# Two Helices and a Tail Against a DUF559 Domain

The target is a DUF559 domain-containing protein from bacteria.

Target sequence: MPKITNRVRDMRKHATKAEDILWQAIRGSKLGEKFIRQKPFTFEYNEVQRTFIADFYCSKAKLIIEVDGHIHDDQKEYDELRTEIIKLLGMKVIRFTNEQVINDIEKVKQVIKEYLGTT

Starting binder, the first baseline: NEEEEESEEERRRKMRKLREIAPRLYRLLREARKNGDKKHIAMSEELIAMVEALMENGGKAALLNQ

A model of the two together, with the target as the first chain:
Amino acid sequence: MPKITNRVRDMRKHATKAEDILWQAIRGSKLGEKFIRQKPFTFEYNEVQRTFIADFYCSKAKLIIEVDGHIHDDQKEYDELRTEIIKLLGMKVIRFTNEQVINDIEKVKQVIKEYLGTT
Amino acid sequence: NEEEEESEEERRRKMRKLREIAPRLYRLLREARKNGDKKHIAMSEELIAMVEALMENGGKAALLNQ
């Protein structure tokens, strides 16, 4: 029987907490624009629909926001490649760590506002 | 002429970038499969599908319901 280690379970709890903190900060157009949480982007490849899901998305700004807690080098490479591919699809991407969201939500909101209004 | 050069140059840049990304994704998938890492297998397959779709369409991907 596979077991989720306490470390993996703790990371999931922090990711859920950070995502919720950010959602509460941006939902209801609190930063001036509407965001959708858990936004699916669907494309077709080899006659099969495939979907990637962004943590948060503002359609008007074409801005994706992702909240990550990296602790492995291969996770960093995956995130880097994901960001580059999303940019090639024509969207902007900003990433925050769980710690940034939990510990510095006002700075996170400030960065998001810059991407919404002036970028 | 200049508009075609900028568009073609942008497309060539995208295709070069995709050709750099694809082998890295296949290596990540191979490593994830070797380790039985279901999470990274799924993540790699998602990205490979996006890259392959872009490469098949000359750097243009049609996102459904954008």
């Amino acid at each position: 029987m596979p077991k989720i280690t306490n470390r993996v379970r703790d990371m999931r709890k922090h990711a859920t907490k950070a995502e919720d903190i950010l959602w509460q900060a941006i939902r209801g157009s609190k930063l001036g624009e509407k965001f959708i949480r858990q936004k699916p982007f669907t494309f077709e490849y080899n006659e099969v629909q495939r979907t990637f899901i962004a943590d948060f998305y503002c359609s008007k700004a074409k801005l994706i926001i992702e909240v990550d807690g990296h602790i492995h080098d291969d996770q960093k490479e995956y995130d880097e490649l994901r960001t580059e591919i999303i940019k090639l699809l024509g969207m902007k991407v900003i990433r925050f760590t769980n710690e940034q969201v939990i510990n510095d939500i006002e700075k996170v909101k400030q960065v998001i506002k810059e991407y919404l209004g002036t970028t | 002429n200049e508009e075609e050069e900028e568009s073609e140059e942008e497309r060539r840049r995208k295709m070069r970038k995709l050709r750099e990304i694809a082998p890295r994704l296949y290596r990540l998938l191979r490593e994830a499969r070797k380790n039985g890492d279901k999470k990274h297998i799924a993540m790699s397959e998602e990205l490979i599908a996006m890259v392959e779709a872009l490469m098949e369409n000359g750097g243009k991907a049609a996102l459904l319901n954008q």

Every structure here, and the direction of every change in binding, comes from computation; no measurement has confirmed any of it.

## Helix 1, helix 2 and the C-terminal tail

Step 1. What do larger or greasier side chains do in L25->F/L28->Y/E52->I/Q66->M? On the binder's helix 1, L25 packs against target L81 and L28 against target E77. On helix 2, E52 lies on target Y45, while Q66, at the tail's end, only grazes target F41.

Result: predicted affinity is lower, and the baseline stays. Y28 gains target Y78 and L81, and M66 settles on F41, but F25 merely brushes L81. I52 keeps Y45. Elsewhere, binder R27 and E46 lose their salt bridges to target E77 and R82, and those missing charge pairs may outweigh the added packing.

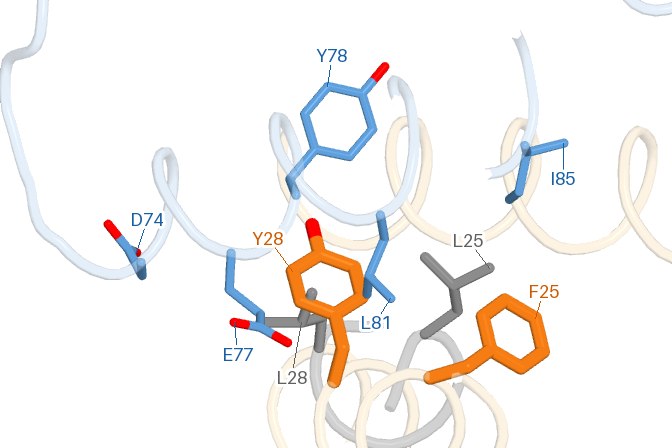
Close-up of L25->F and L28->Y, with old side chains gray, new ones orange, and the target's D74, E77, Y78, L81 and I85 blue. Here and below, any dashes link polar atoms that lie close in one sampled model; a bond that most other predictions lack is treated as absent in the text.

Step 2. Can reshuffling similar nonpolar side chains matter, as in M50->L/L54->M/L64->I? Helix 2 places M50 against target F43, F52 and I85, and L54 against target L89. In the tail, L64 pairs backbone to backbone with target T42 and packs on T42, F43 and Q49.

Result: predicted affinity is higher, so all three substitutions enter the baseline. L50 keeps its three contacts, M54 adds target L88, and I64 keeps the T42 pairing while giving up Q49. The contacts barely change; a better fit of nonpolar shapes is a plausible reason, shared among the three.

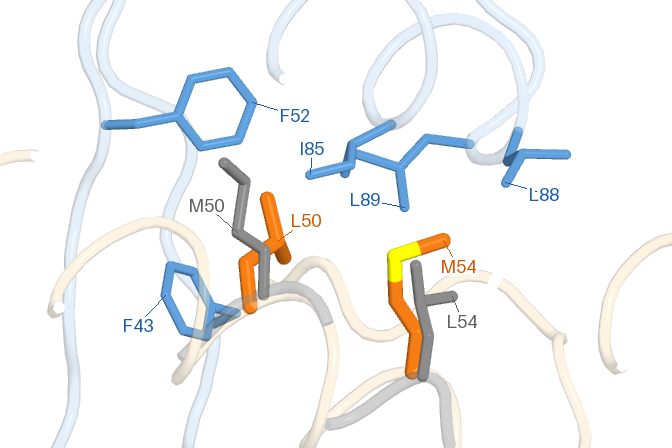
Close-up of M50->L and L54->M beside the target's F43, F52, I85, L88 and L89.

Step 3. What if two of those positions switch back while charge changes nearby, in L50->M/E52->K/E56->Q/I64->L? L50 and I64 hold the contacts just described, E52 packs on target Y45, and E56, further along helix 2, only skims Y45.

Result: predicted affinity is lower, and the baseline stays. M50 reaches target L89 as well, K52 stays on Y45, Q56 now packs there, and L64 regains Q49. Only binder A49 loses a contact, to Y45. The contacts do not explain the drop, though it is consistent with L50 and I64 being the better pair.

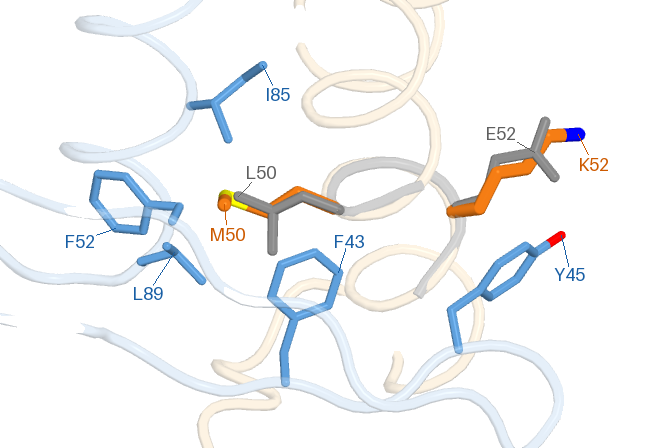
Close-up of L50->M and E52->K beside the target's F43, Y45, F52, I85 and L89.

## The polar rim and the turn into the tail

Step 4. Does M43->R disturb the rim when it comes with A22->L/Y26->E? M43, near the start of helix 2, packs on target Y78. A22 and Y26, on helix 1, have no steady contact with the target.

Result: predicted affinity is essentially unchanged, and the baseline stays. R43 still covers Y78, while L22 and E26 remain clear of the target. Binder R24 also packs on target E77. Arginine's long side chain can probably cover an aromatic ring much as methionine does.

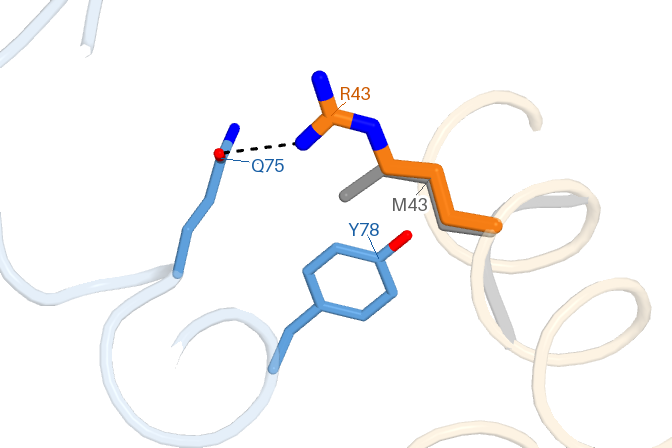
Close-up of M43->R beside the target's Q75 and Y78.

Step 5. Can polar contacts stand in for nonpolar ones in L18->A/H40->L/M43->Q/E46->Q? L18 on helix 1 packs on target L88. On helix 2, H40 touches target Q75, M43 covers target Y78, and E46 lies on target F52.

Result: no real shift in predicted affinity, so the baseline stays. A18 hardly reaches L88, and L40 moves to target D74 and Y78. Q43 hydrogen-bonds to Q75 and keeps Y78; the Q46 side chain hydrogen-bonds to the backbone of target T51 and keeps F52. These new polar links may offset the thinner packing at L88.

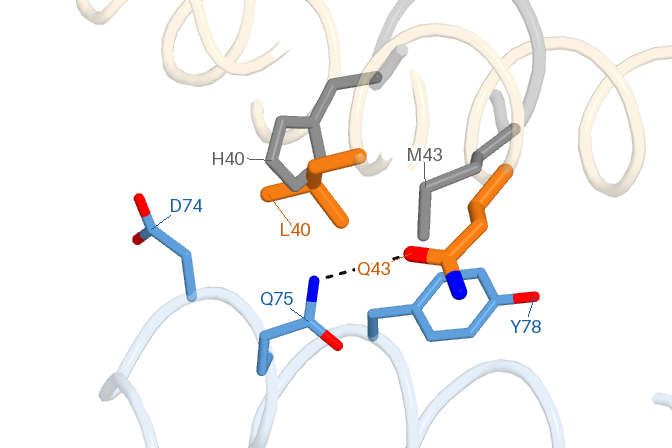
Close-up of H40->L and M43->Q beside the target's D74, Q75 and Y78.

Step 6. What follows from K17->R/M43->R/E46->G/A62->P? K17 on helix 1 packs on target L88, M43 on target Y78, and E46 on target F52. A62, leading into the tail, lightly touches target T42, F43, E44 and L89.

Result: predicted affinity is higher, and all four substitutions join the baseline. R17 keeps L88 and forms a salt bridge with target E84; R43 keeps Y78 and hydrogen-bonds to target Q75. P62 packs on F43, while G46 barely meets it. Binder L63 loses L89. The added charge pair and hydrogen bond are likely contributors, but nothing separates the four.

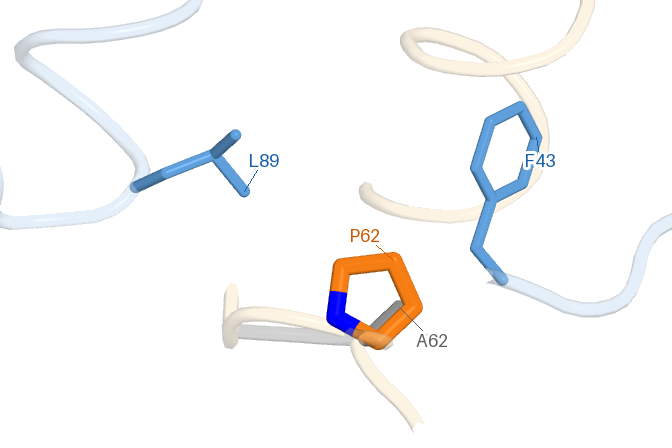
Close-up of A62->P beside the target's F43 and L89.

## Helix 1 and the tail's nonpolar contacts

Step 7. Do two tyrosines on helix 1 compensate for changes elsewhere in L18->Y/L28->Y/R43->A/N65->H? L18 packs on target L88, and L28 on target E77 and Y78. R43 holds target Q75 and Y78, and the N65 side chain, in the tail, hydrogen-bonds to target T42 and its backbone.

Result: predicted affinity is far lower, and the baseline stays. Y28 gains hydrogen bonds to E77 and the backbone of target D74, and Y18 keeps L88. A43, however, only grazes Y78, and H65 replaces the side-chain bonds with backbone pairing to T42. Alanine is probably too small to do arginine's work, though its share of the loss is not isolated.

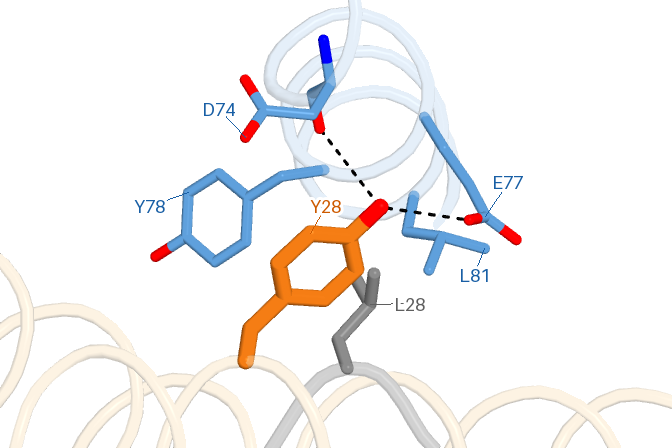
Close-up of L28->Y beside the target's D74, E77, Y78 and L81.

Step 8. How does the tail respond to a negative charge in E45->K/L63->D/Q66->A? L63 packs on target F41, Q66 grazes target K39, and E45, on helix 2, has no steady target contact.

Result: predicted affinity is lower, and the baseline stays. D63 only brushes target T42 and F43, and neither K45 nor A66 makes steady contact. Binder I64 loses its backbone pairing with T42, which N65 takes up instead. A short, charged side chain is likely a poor match for the aromatic surface that L63 covers.

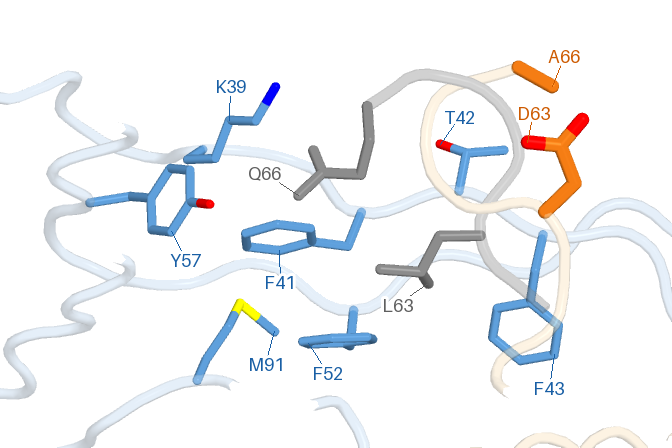
Close-up of L63->D and Q66->A beside the target's K39, F41, T42, F43, F52, Y57 and M91.

Step 9. Is the salt bridge from R17 indispensable? R17->Q/E52->K/Q66->N tests it in company. R17 pairs with target E84 and packs on target L88, E52 lies on target Y45, and Q66 grazes target K39.

Result: predicted affinity is about level, and the baseline stays. Q17 loses E84 but keeps L88, K52 keeps Y45, and N66 packs on target F41. Binder R24 gives up its packing on target E77. The retained packing may be enough to cover for the missing charge pair.

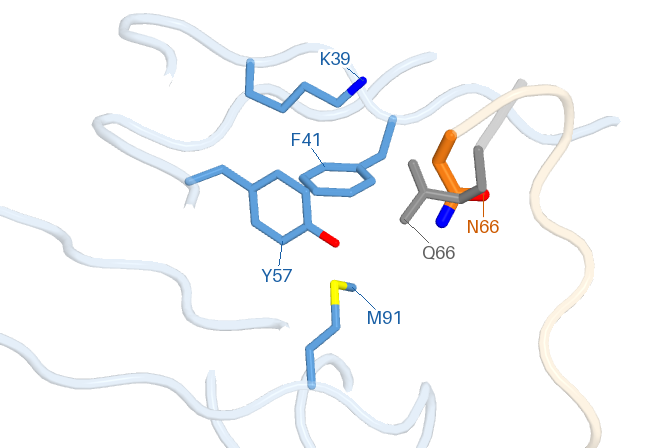
Close-up of Q66->N beside the target's K39, F41, Y57 and M91.

Step 10. Can an aromatic ring serve at position 63 while its neighbors change, in L18->M/R27->K/P62->D/L63->F? L18 packs on target L88, R27 forms a salt bridge with target E77, P62 packs on target F43, and L63 on target F41.

Result: predicted affinity stays about where it was, and so does the baseline. F63 spreads over F41, F43, F52 and L89 of the target. Meanwhile M18 and D62 make only light contact, K27 makes none that is steady, and I64 leaves F43. The wider nonpolar contact at 63 may balance those losses.

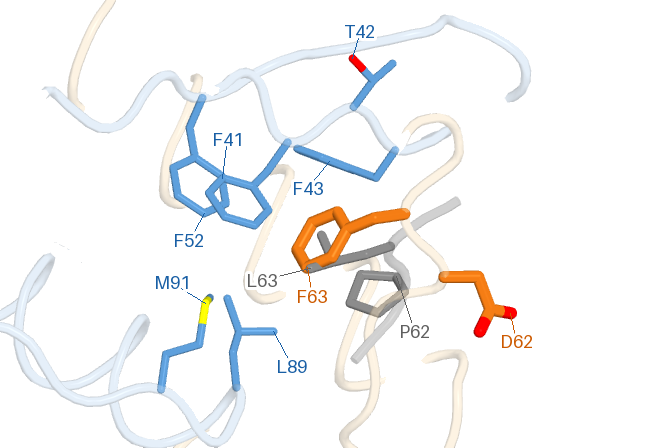
Close-up of P62->D and L63->F beside the target's F41, T42, F43, F52 and L89, with M91 nearby.

Step 11. What do tyrosines do at the rim in R17->K/R24->Y/H40->Y? R17 pairs with target E84 and packs on L88. R24, also on helix 1, forms a salt bridge with target E77 and packs on E77 and L81. H40 touches target Q75.

Result: predicted affinity barely moves, and the baseline stays. K17 keeps L88 but not E84, and Y24 keeps L81 but not E77. The Y40 side chain hydrogen-bonds to the backbone of target D74 and packs on Y78. That gain may offset the lost charge pairs.

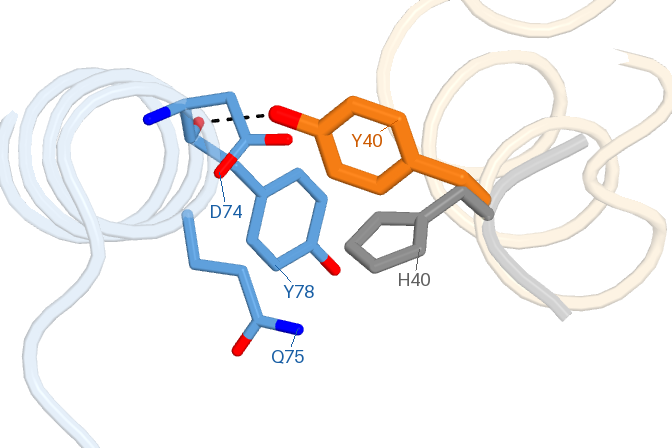
Close-up of H40->Y beside the target's D74, Q75 and Y78.

## The inward face of helix 2

Step 12. What happens when a buried leucine turns polar, in K14->M/L47->N/A49->I? K14, early in helix 1, packs on target L88, and its side chain hydrogen-bonds to the L88 backbone. L47 packs on target Y78, R82 and I85; A49 packs on target F43, Y45 and R50.

Result: predicted affinity is far lower, and the baseline stays. N47 keeps only I85, M14 loses its hydrogen bond, and I49 keeps all three contacts. Binder I21 also lets go of L81 and I85. Asparagine's polarity probably suits this nonpolar site badly, but the other two substitutions may contribute.

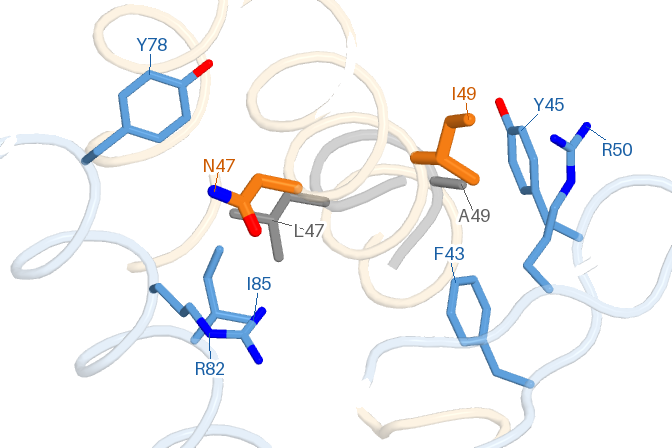
Close-up of L47->N and A49->I beside the target's F43, Y45, R50, Y78, R82 and I85.

Step 13. Do added hydroxyls and rings help in A49->S/M54->F/E56->Y/Q66->A? A49 packs as before, M54 lies on target L88 and L89, E56 packs on target Y45, and Q66 grazes target K39.

Result: predicted affinity is far lower, and the baseline stays. S49 hydrogen-bonds to R50 but loses Y45. F54 and Y56 keep their contacts, and A66 touches target F41. In the tail, I64 loses its pairing with target T42, and L63 leaves F41. That disturbed tail may matter more than the local gains, whichever substitution causes it.

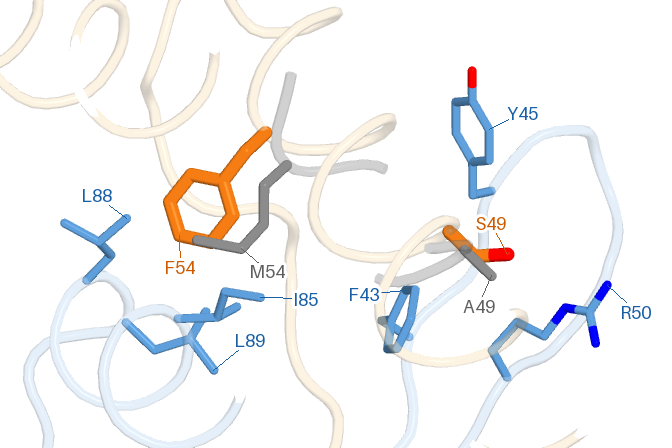
Close-up of A49->S and M54->F beside the target's F43, Y45, R50, I85, L88 and L89.

Step 14. Can position 52 reverse its charge while L25 shrinks, in L25->A/E45->S/E52->R? L25 packs on target L81, E52 on target Y45, and E45 has no steady contact.

Result: predicted affinity is much the same, and the baseline stays. R52 still packs on Y45, A25 only brushes L81, and S45 lightly touches target R50. Binder R24 gains a salt bridge to target E80, which may make up for lost packing, including that of L47 on target I85.

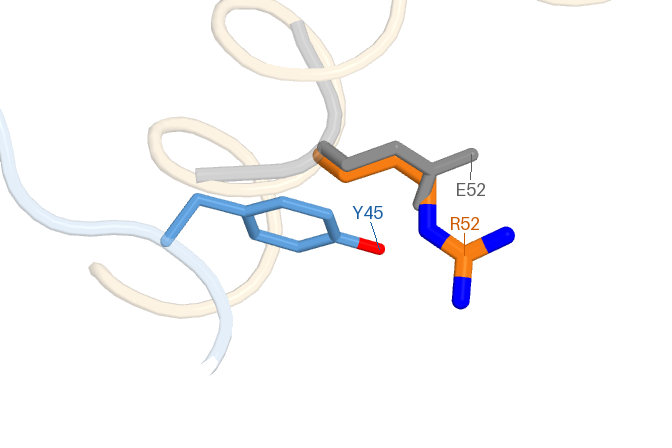
Close-up of E52->R beside the target's Y45.

Step 15. Is there room for more bulk in A49->L/M54->Y/Q66->A? A49 sits on target F43, Y45 and R50, M54 on target L88 and L89, and Q66 grazes target K39.

Result: predicted affinity holds steady, and the baseline stays. L49 keeps all three contacts. Y54 keeps both leucines, and its side chain adds a hydrogen bond to the L88 backbone; A66 has no steady contact. Both larger side chains seem to be accommodated in this combination.

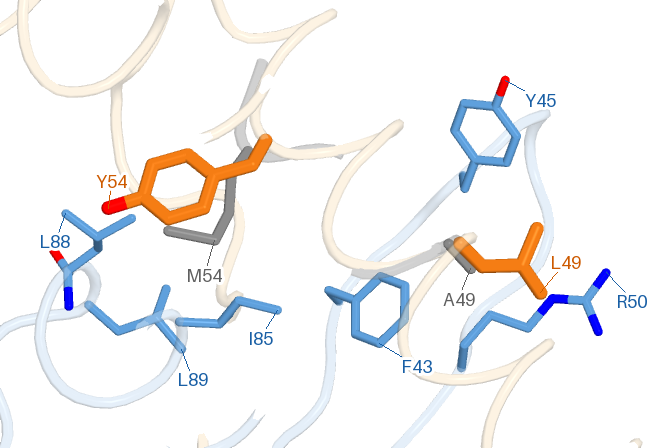
Close-up of A49->L and M54->Y beside the target's F43, Y45, R50, I85, L88 and L89.

## Helix ends, tail and core

Step 16. Can new aromatics at the edges cover for a small polar residue in the tail, in V51->F/E56->W/L63->S/Q66->F? On helix 2, V51 packs on target I85 and E56 on target Y45. L63 packs on target F41, and Q66 grazes target K39.

Result: predicted affinity is lower, and the baseline stays. F66 packs on target F41 and M91, but F51 only skims I85, W56 finds no steady contact, and S63 barely meets T42, F43 and E44. I64 again loses its T42 pairing. Serine is probably too small and polar to replace L63.

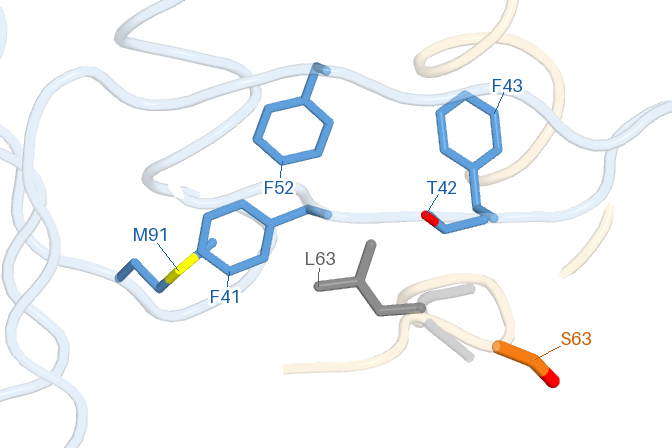
Close-up of L63->S beside the target's F41, T42, F43, F52 and M91.

Step 17. What does a negative charge do in the middle of helix 2, in L28->W/L50->E/E56->Q? L28 packs on target E77 and Y78, L50 on target F43, F52 and I85, and E56 on target Y45.

Result: predicted affinity is far lower, and the baseline stays. The model no longer places the binder reliably, so no new contacts can be read. Setting glutamate's charge among nonpolar side chains is a likely cause, though the step does not isolate it.

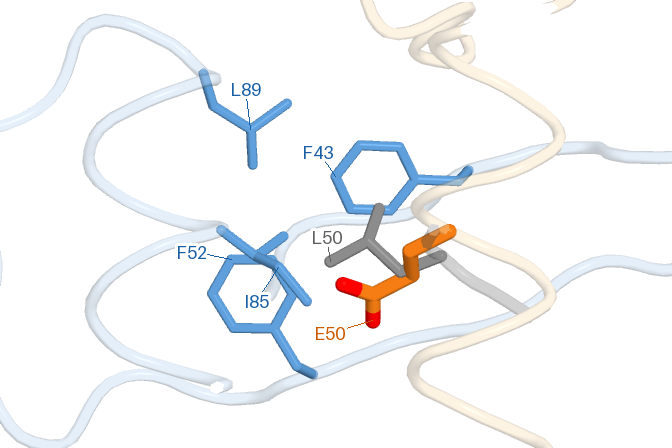
Close-up of L50->E beside the target's F43, F52, I85 and L89.

Step 18. How do a smaller rim residue and a bulky turn residue combine in R24->H/M54->Y/A61->W? R24 holds target E77 and L81, M54 packs on target L88 and L89, and A61, just after helix 2, lightly touches L89.

Result: predicted affinity is far lower, and the baseline stays. W61 packs on L88 and L89, and its side chain hydrogen-bonds to the L88 backbone, but Y54 loses steady contact. H24 only grazes E77 and L81. The large tryptophan may displace residue 54 from the leucines, since Y54 keeps them in step 15.

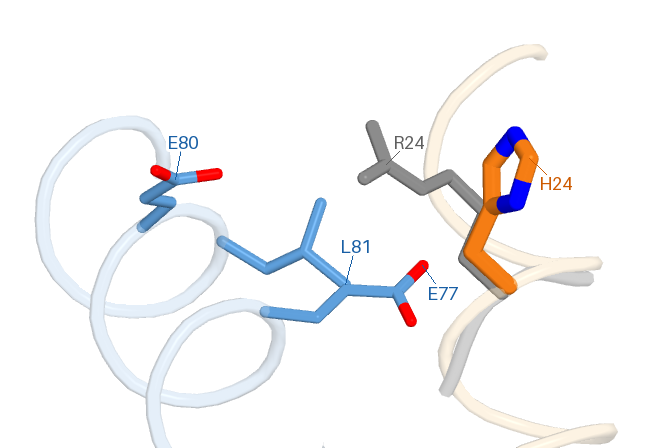
Close-up of R24->H beside the target's E77, E80 and L81.

## What this target wants from a binder

The best design overall is the baseline set in step 6, with predicted affinity far higher than the starting binder's.

Best design: NEEEEESEEERRRKMRRLREIAPRLYRLLREARKNGDKKHIARSEGLIALVEAMMENGGKAPLINQ

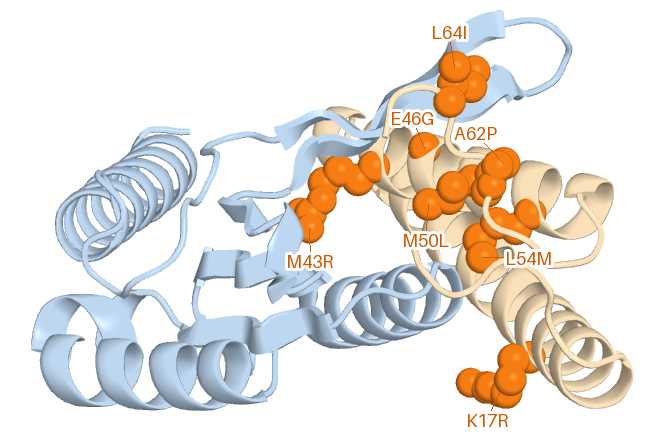
The whole complex, target pale blue and binder pale orange, with side chains that differ from the start shown as orange spheres.

The predictions favor a nonpolar center on helix 2. L47 and L50 cover the target's Y78, F43, F52 and I85, and polar or charged replacements there appear only in steps with large losses. M54 suits target L88 and L89; tyrosine can work there, but not beside W61.

In the tail, position 63 favors a large nonpolar side chain: phenylalanine holds level, while both steps with aspartate or serine lose. I64's backbone pairing with target T42 also deserves protection, as every step that loses it scores lower.

Around the rim, long side chains suit the target's acidic and polar residues. Position 43 accepts methionine, glutamine or arginine over Y78, while alanine appears in a large loss. Arginines at 17, 24 and 27 match target E77 and E84, yet no single one looks essential: 17 tolerates lysine or glutamine, 24 tolerates tyrosine, and 27 tolerates lysine. Position 52 can carry either charge against Y45.

The chief things to avoid are charge or polarity in the nonpolar center and small polar residues at 63. Because substitutions were always tested together, these remain predicted preferences, not proven rules.